Recognition of the PanD regulatory factor by a minibinder

The surface that this binder covers on the PanD regulatory factor of Xenorhabdus combines an arginine-rich loop with neighbouring strands that display nonpolar side chains. Arginine offers two things to a partner: a charged tip for salt bridges and a hydrocarbon stem for packing.

Target sequence: MKLTIKPIRVLSQQDKIDLKKIWPEQDTQEWEVLLAGDQKLFVAQFNGRLLAAVKVTLNSSTGILEDFCVREVTRRRGVGSYLLEQVKAAFPEINRWEWSLNHFPDIHDPALSGFMAACDFRYDAQKNDYYCE

Starting binder, 94 residues: MELEFFEEDGKNIVIITFESNGKTARLRLEYEIVIDEEGKEPPPLYITIDEDEYYENLEEEGVEPSEELVEEIISKIKEYLKERGTEVKDVFII

Here is the predicted structure of the unmutated complex.
């Protein structure tokens, strides 16, 4: 199995290198704090290398997605939608997924809205986030 | 776009030659063949190219990165190998 979606609990040296390419403005300390806490780090891995990542917080029956990103050279290859699909499948008890816009400066970007629509997310103006149920 | 595949010092090399801004650009990239032995018969093949090497080559040639260029490169690699009897399921720059 060459493309795998999985949670990561421990970062290898290679994982840190790959995550830096996914999240260039983040660092290992942020990721270690994440892994020590209640958030989950899900990744798309191919042949030992990370292509995409997302942070997952579970709150009752709602799942919150943060910092979803696919490496630029891997975009448009279905990796991102596969990551989201498998995260949802990993938590069948979750009946609402919300996409946090805390780190997105332009919520009306057509590329973002197009990707969200392709993944069945809808915009919620009251919460200023994307969700699916 | 023109491709040349060869082996040098035990490394698999692909040369990718194309036109950019009226000039000929030439990328020289090492690639790996990855076999999914847990897959079907015949097992699917993948090709991987190092992302840092890819961007370094683009910078040296003065070529602006784009998703369209990546898609074209991947498509041409798959087409080239398919015409020569090798089916590659996908190509990743990682």
């Amino acid at each position: 199995m060459k493309l795998t979606i999985k949670p990561i609990r421990v970062l290898s040296q290679q994982d840190k290198i790959d995550l830096k390419k996914i999240w260039p403005e983040q660092d290992t300390q942020e990721w270690e704090v994440l892994l020590a806490g209640d958030q989950k780090l899900f990744v798309a891995q191919f042949n030992g290398r990370l292509l995409a990542a997302v942070k997952v917080t579970l709150n009752s029956s709602t799942g919150i997605l943060e910092d979803f990103c696919v490496r630029e050279v891997t975009r448009r290859r279905g990796v991102g939608s596969y990551l989201l699909e498998q995260v949802k499948a990993a938590f069948p008890e979750i009946n609402r997924w919300e996409w946090s816009l805390n780190h997105f400066p332009d919520i009306h970007d057509p590329a973002l809205s197009g990707f969200m629509a392709a993944c069945d997310f809808r915009y919620d103006a009251q919460k200023n986030d994307y969700y699916c149920e | 776009m023109e491709l040349e595949f060869f082996e040098e010092d035990g490394k698999n090399i692909v040369i990718i030659t194309f036109e950019s801004n009226g000039k000929t650009a030439r990328l020289r990239l090492e690639y790996e063949i990855v076999i999914d032995e847990e897959g079907k018969e015949p097992p699917p093949l993948y090709i991987t190219i190092d992302e840092d090497e890819y961007y370094e080559n683009l910078e040296e040639e003065g070529v602006e990165p784009s998703e369209e260029l990546v898609e074209e490169i991947i498509s041409k690699i798959k087409e080239y190998l398919k015409e020569r009897g090798t089916e590659v399921k996908d190509v990743f720059i990682i």

At the outset, two binder helices face target K21 and the loop from R71 to R77, while the binder's last strand and tail run past target F46, R49 and L51. Each variant is made from the parent sequence, the best design so far, and compared with it. All structures and effects are computed, and none has been confirmed by experiment.

(1) The first variant changes F to I at position 92 and I to W at position 94, for a large predicted loss. In the parent sequence, binder F92 rests against target F46 and L51, and I94 lies on target R49 and L51, with a backbone hydrogen bond to R49. The variant cannot be placed reliably on the target. Moving the aromatic bulk may spoil the fit, but neither mutation can be blamed alone.

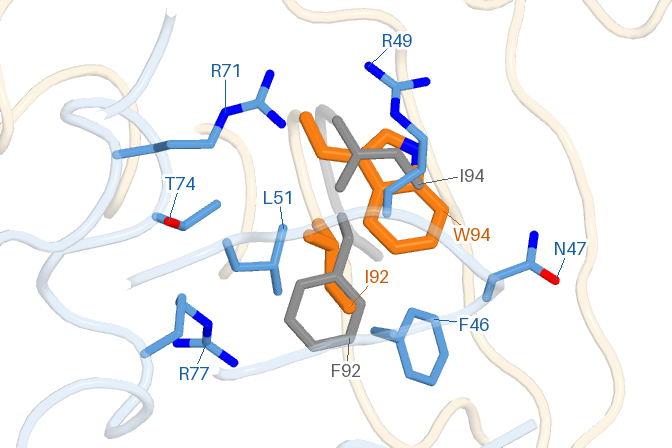
F to I at position 92 and I to W at position 94 near target F46, R49 and L51, with old side chains gray, new ones orange and target residues blue. Dashes in these pictures mark polar contacts in a single prediction; a bond that most other predictions lack is treated as absent in the text.

(2) With V to D at position 34 and E to D at position 38, the binder comes out behind in the prediction. Its strand residue 34 trades packing against target N47 for a hydrogen bond, and loop residue 38 loses a marginal contact with target M1. The new bond may not repay the cost of stripping water from a carboxylate.

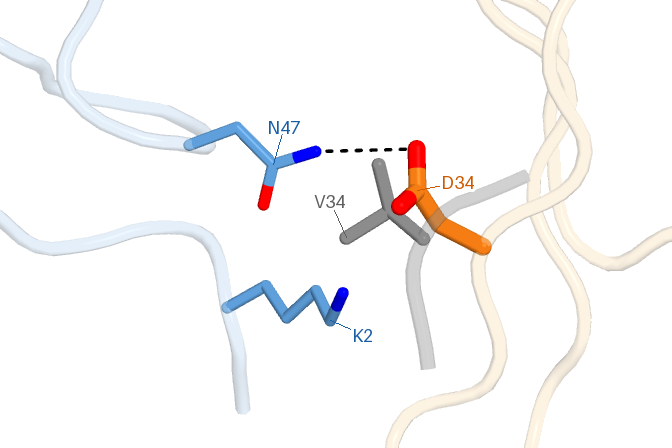
V to D at position 34, with target K2 and N47.

(3) E to D at positions 51 and 68 brings a predicted gain. In the binder's first helix, E51 pairs with target R71 and touches V73, whereas the shorter D51 forms salt bridges with target K21, R49 and R71. In the second helix, residue 68 keeps its bridge to target R76. The wider charge network is suggestive, but the two mutations are not separated here. Both enter the parent sequence.

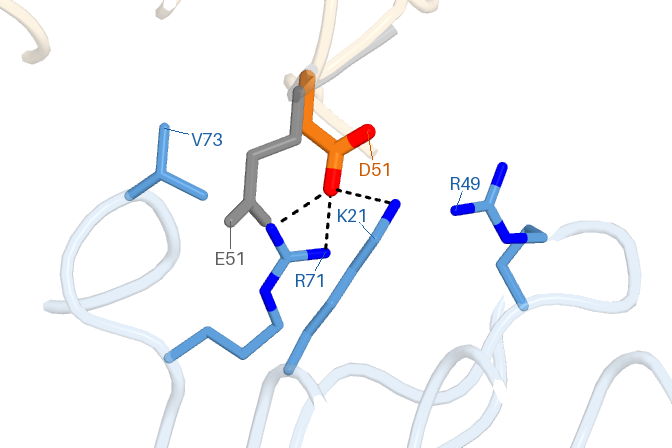
E to D at position 51, among target K21, R49, R71 and V73.

(4) For P to Q at position 65, the predicted effect is positive, and the mutation is kept. This binder loop residue grazes target E72 as proline, and both E72 and V73 as glutamine. Such faint contacts hardly explain the gain; relief from proline's backbone constraint is one possibility.

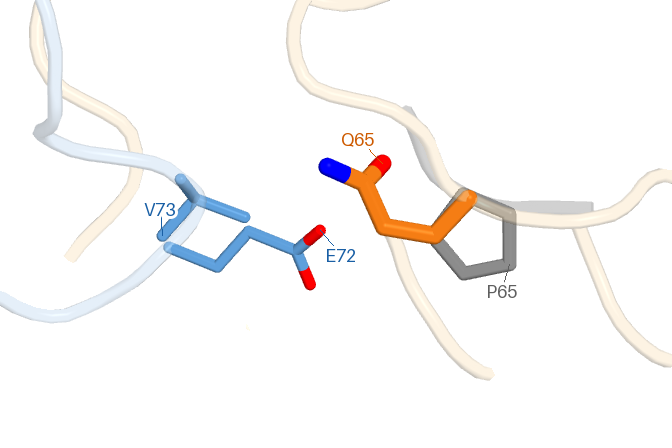
P to Q at position 65, beside target E72 and V73.

(5) Combining D to E at position 68 with F to W at position 92 gives a predicted loss. Either acid pairs with target R76. Tryptophan retains the phenylalanine's contacts with target F46, L51, T74 and R77 and adds V79, so a broader contact does not guarantee a better design.

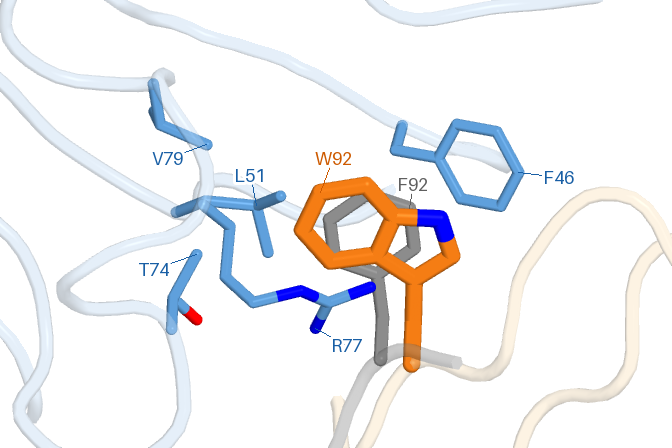
F to W at position 92, with target F46, L51, T74, R77 and V79.

(6) A single mutation, P to K at position 44, leaves the variant far behind in the prediction. Binder P44 sits in a loop without lasting target contact, yet its replacement leaves no trustworthy binding arrangement. Proline may hold the loop in shape, or lysine may be unwelcome near a basic surface; the contacts do not say.

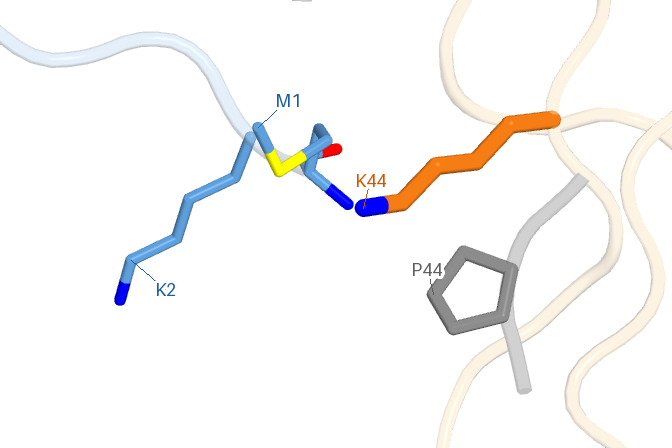
P to K at position 44, overlaid on the parent's pose near target M1 and K2.

(7) D to E at position 51 together with I to W at position 74 leaves the prediction about level. Binder residue 51 gives up target K21, keeps its bridge to R71 and touches V73. On the second helix, tryptophan lies against target R77 as isoleucine does, finding no further partner for its larger ring. The parent sequence stands.

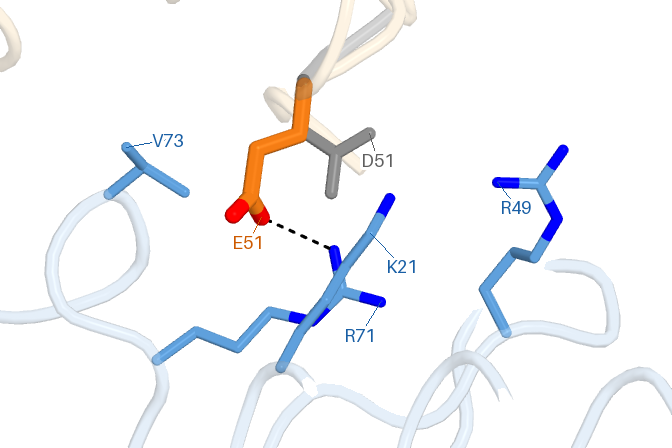
D to E at position 51, with target K21, R49, R71 and V73.

(8) This variant carries E to Q at position 30, D to E at positions 51 and 68, and Q to P at position 65, and the predicted effect is strongly negative. Binder residue 30 makes no steady target contact in either form, and the other mutations undo everything adopted so far. Residue 51 loses target K21, residue 65 its light contacts and residue 68 its bridge to target R76, while binder E67 releases target R75. A general loosening of charge pairing is a plausible cause.

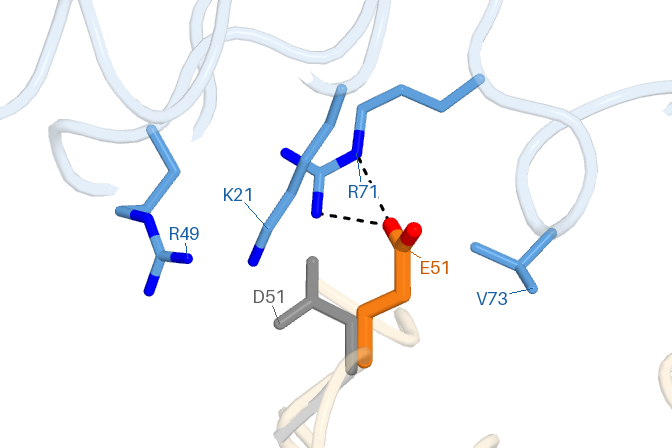
D to E at position 51, near target K21, R49, R71 and V73.

(9) On its own, D to E at position 51 is roughly neutral in the prediction and is not adopted. The glutamate again exchanges the bridge to target K21 for contact with V73, while holding R71. Either acid therefore serves, which suggests that position 68 contributes to the gain in variant 3.

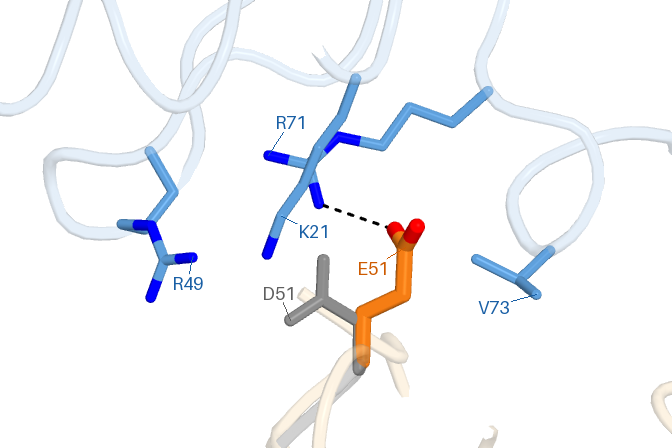
D to E at position 51, facing target K21, R49, R71 and V73.

(10) F to W at position 92, made alone, produces a predicted loss. The larger ring again reaches target V79, but its surroundings shift: binder E71 switches its salt bridge from target R77 to R76, and binder V91 gains a backbone hydrogen bond to R77. In this parent sequence, the rearrangement may cost more than the new contacts return.

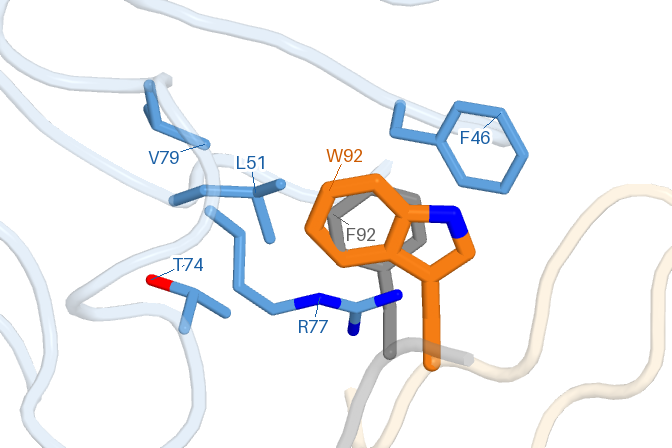
F to W at position 92, among target F46, L51, T74, R77 and V79.

(11) V to I at position 34, D to E at position 51, Y to E at position 55 and I to K at position 74 together cause a large predicted loss. In the parent sequence, these residues meet target N47, K21 and R71, V73, and R77, respectively; the variant has no dependable placement. Charges at binder positions 55 and 74 are the likely suspects, since they replace packing side chains and would set a lysine beside an arginine.

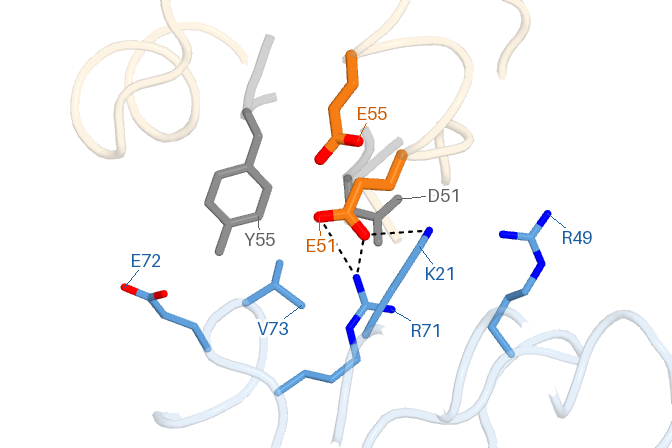
D to E at position 51 and Y to E at position 55, with target K21, R71, E72 and V73.

(12) A variant with V to L at position 34, K to E at position 40, E to L at position 71 and F to W at position 92 comes out ahead in the prediction. Binder L34 touches target M1 as well as N47, and loop residue 40 still has no steady partner. L71 replaces a salt bridge to target R77 with packing against R76 and R77, while W92 adds target V79. Tryptophan is unfavorable alone, so its companions apparently accommodate or outweigh it. All four mutations pass into the parent sequence.

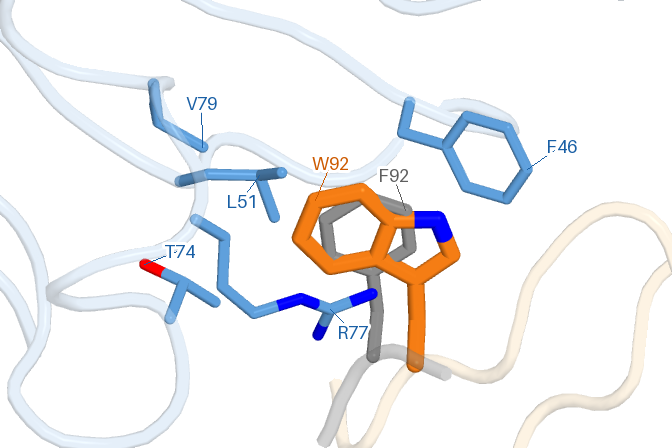
F to W at position 92, beside target F46, L51, T74, R77 and V79.

(13) Little changes in the prediction with D to E at position 90. Both acids, on the binder's last strand, pair with target R77. Glutamate adds packing against that arginine to no evident benefit, and aspartate stays.

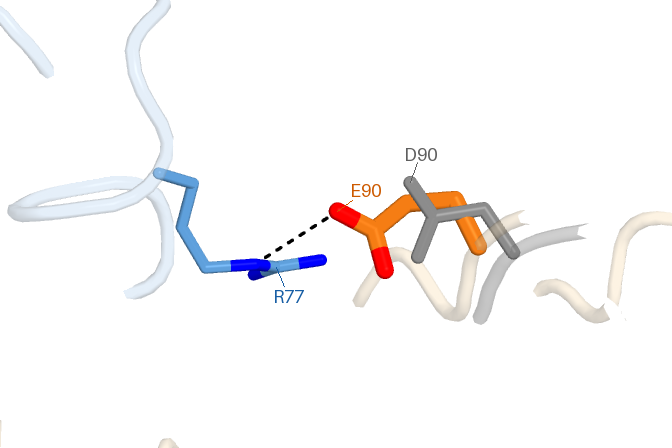
D to E at position 90, next to target R77.

(14) For Y to M at position 55, V to W at position 91, W to S at position 92 and I to R at position 93, the predicted effect is sharply negative. No reliable complex emerges. Serine cannot cover the target patch around F46 and L51 as binder W92 does, and arginine brings positive charge toward the basic loop. Disturbing Y55 on target V73, or V91 at its backbone bond to target R77, could also contribute.

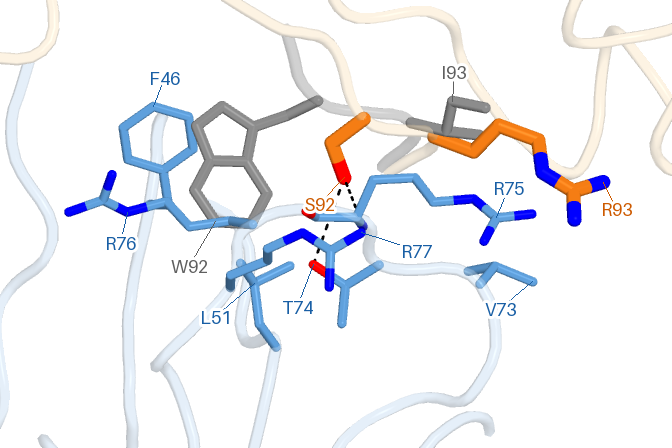
W to S at position 92 and I to R at position 93, with target F46, L51 and V73 through R77.

(15) L to V at position 34 and L to Y at position 71 put the binder behind in the prediction. Valine keeps both target partners, M1 and N47. Tyrosine only brushes target R76, where leucine lies against R76 and R77, making binder position 71 the likelier source of the loss.

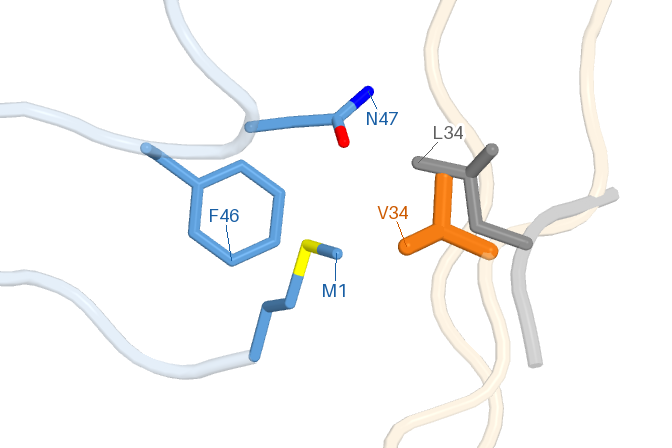
L to V at position 34, with target M1, F46 and N47.

(16) A predicted loss follows from L to E at position 71 alone. Glutamate touches target R76 and forms a salt bridge with it, but gives up leucine's contact with R77. Nonpolar packing across both arginines appears to be worth more here than a charge pair with one.

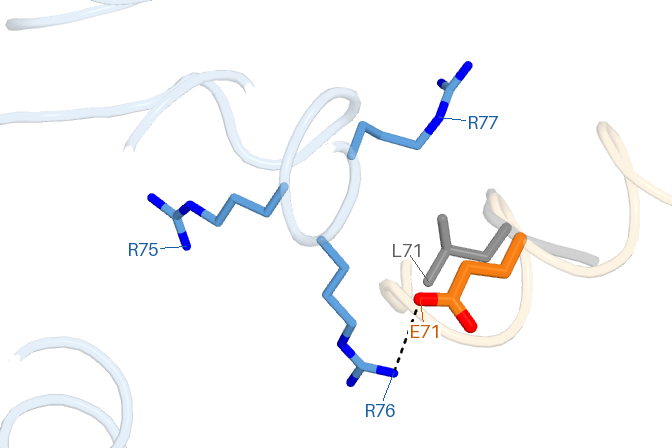
L to E at position 71, beside target R75, R76 and R77.

The best design overall is variant 12, far ahead of the starting binder in the prediction. It differs from the start in carrying L34, E40, D51, Q65, D68, L71 and W92, and its interface is modelled with confidence.

Final sequence: MELEFFEEDGKNIVIITFESNGKTARLRLEYEILIDEEGEEPPPLYITIDDDEYYENLEEEGVEQSEDLVLEIISKIKEYLKERGTEVKDVWII

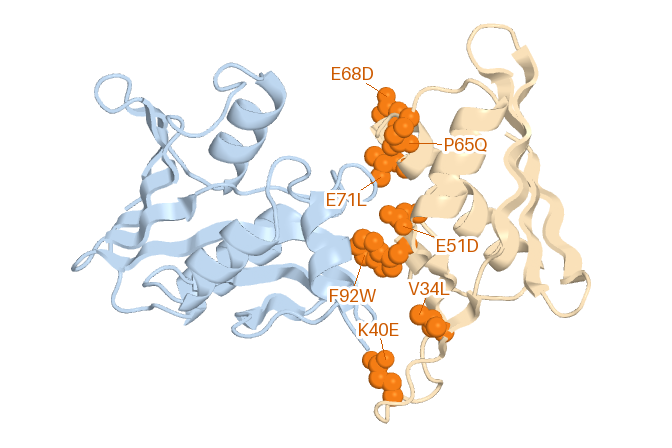
The final complex, with the target pale blue, the binder pale orange and side chains that differ from the start as orange spheres.

Against this target, the predictions favor a binder that combines acidic side chains with well-placed nonpolar ones. Binder D51, D52, E67, D68 and D90 pair with target K21 and the arginines, and either acid serves at positions 51 and 90. Binder position 71 does better with leucine, lying across target R76 and R77, than with glutamate, and position 65 does better with glutamine than proline. Binder Y54, Y55 and V70 cover target V73, I74 meets target R77, and L34 meets target M1 and N47. An aromatic residue at position 92 covers target F46 and L51, flanked by backbone hydrogen bonds from binder V91 and I94, though tryptophan comes out ahead only alongside other mutations. The predictions disfavor lysine in place of binder P44 and, on the less direct evidence of combined mutations, loss of the ring at position 92, tyrosine at 71, and charges at the packing positions 34, 55 and 74.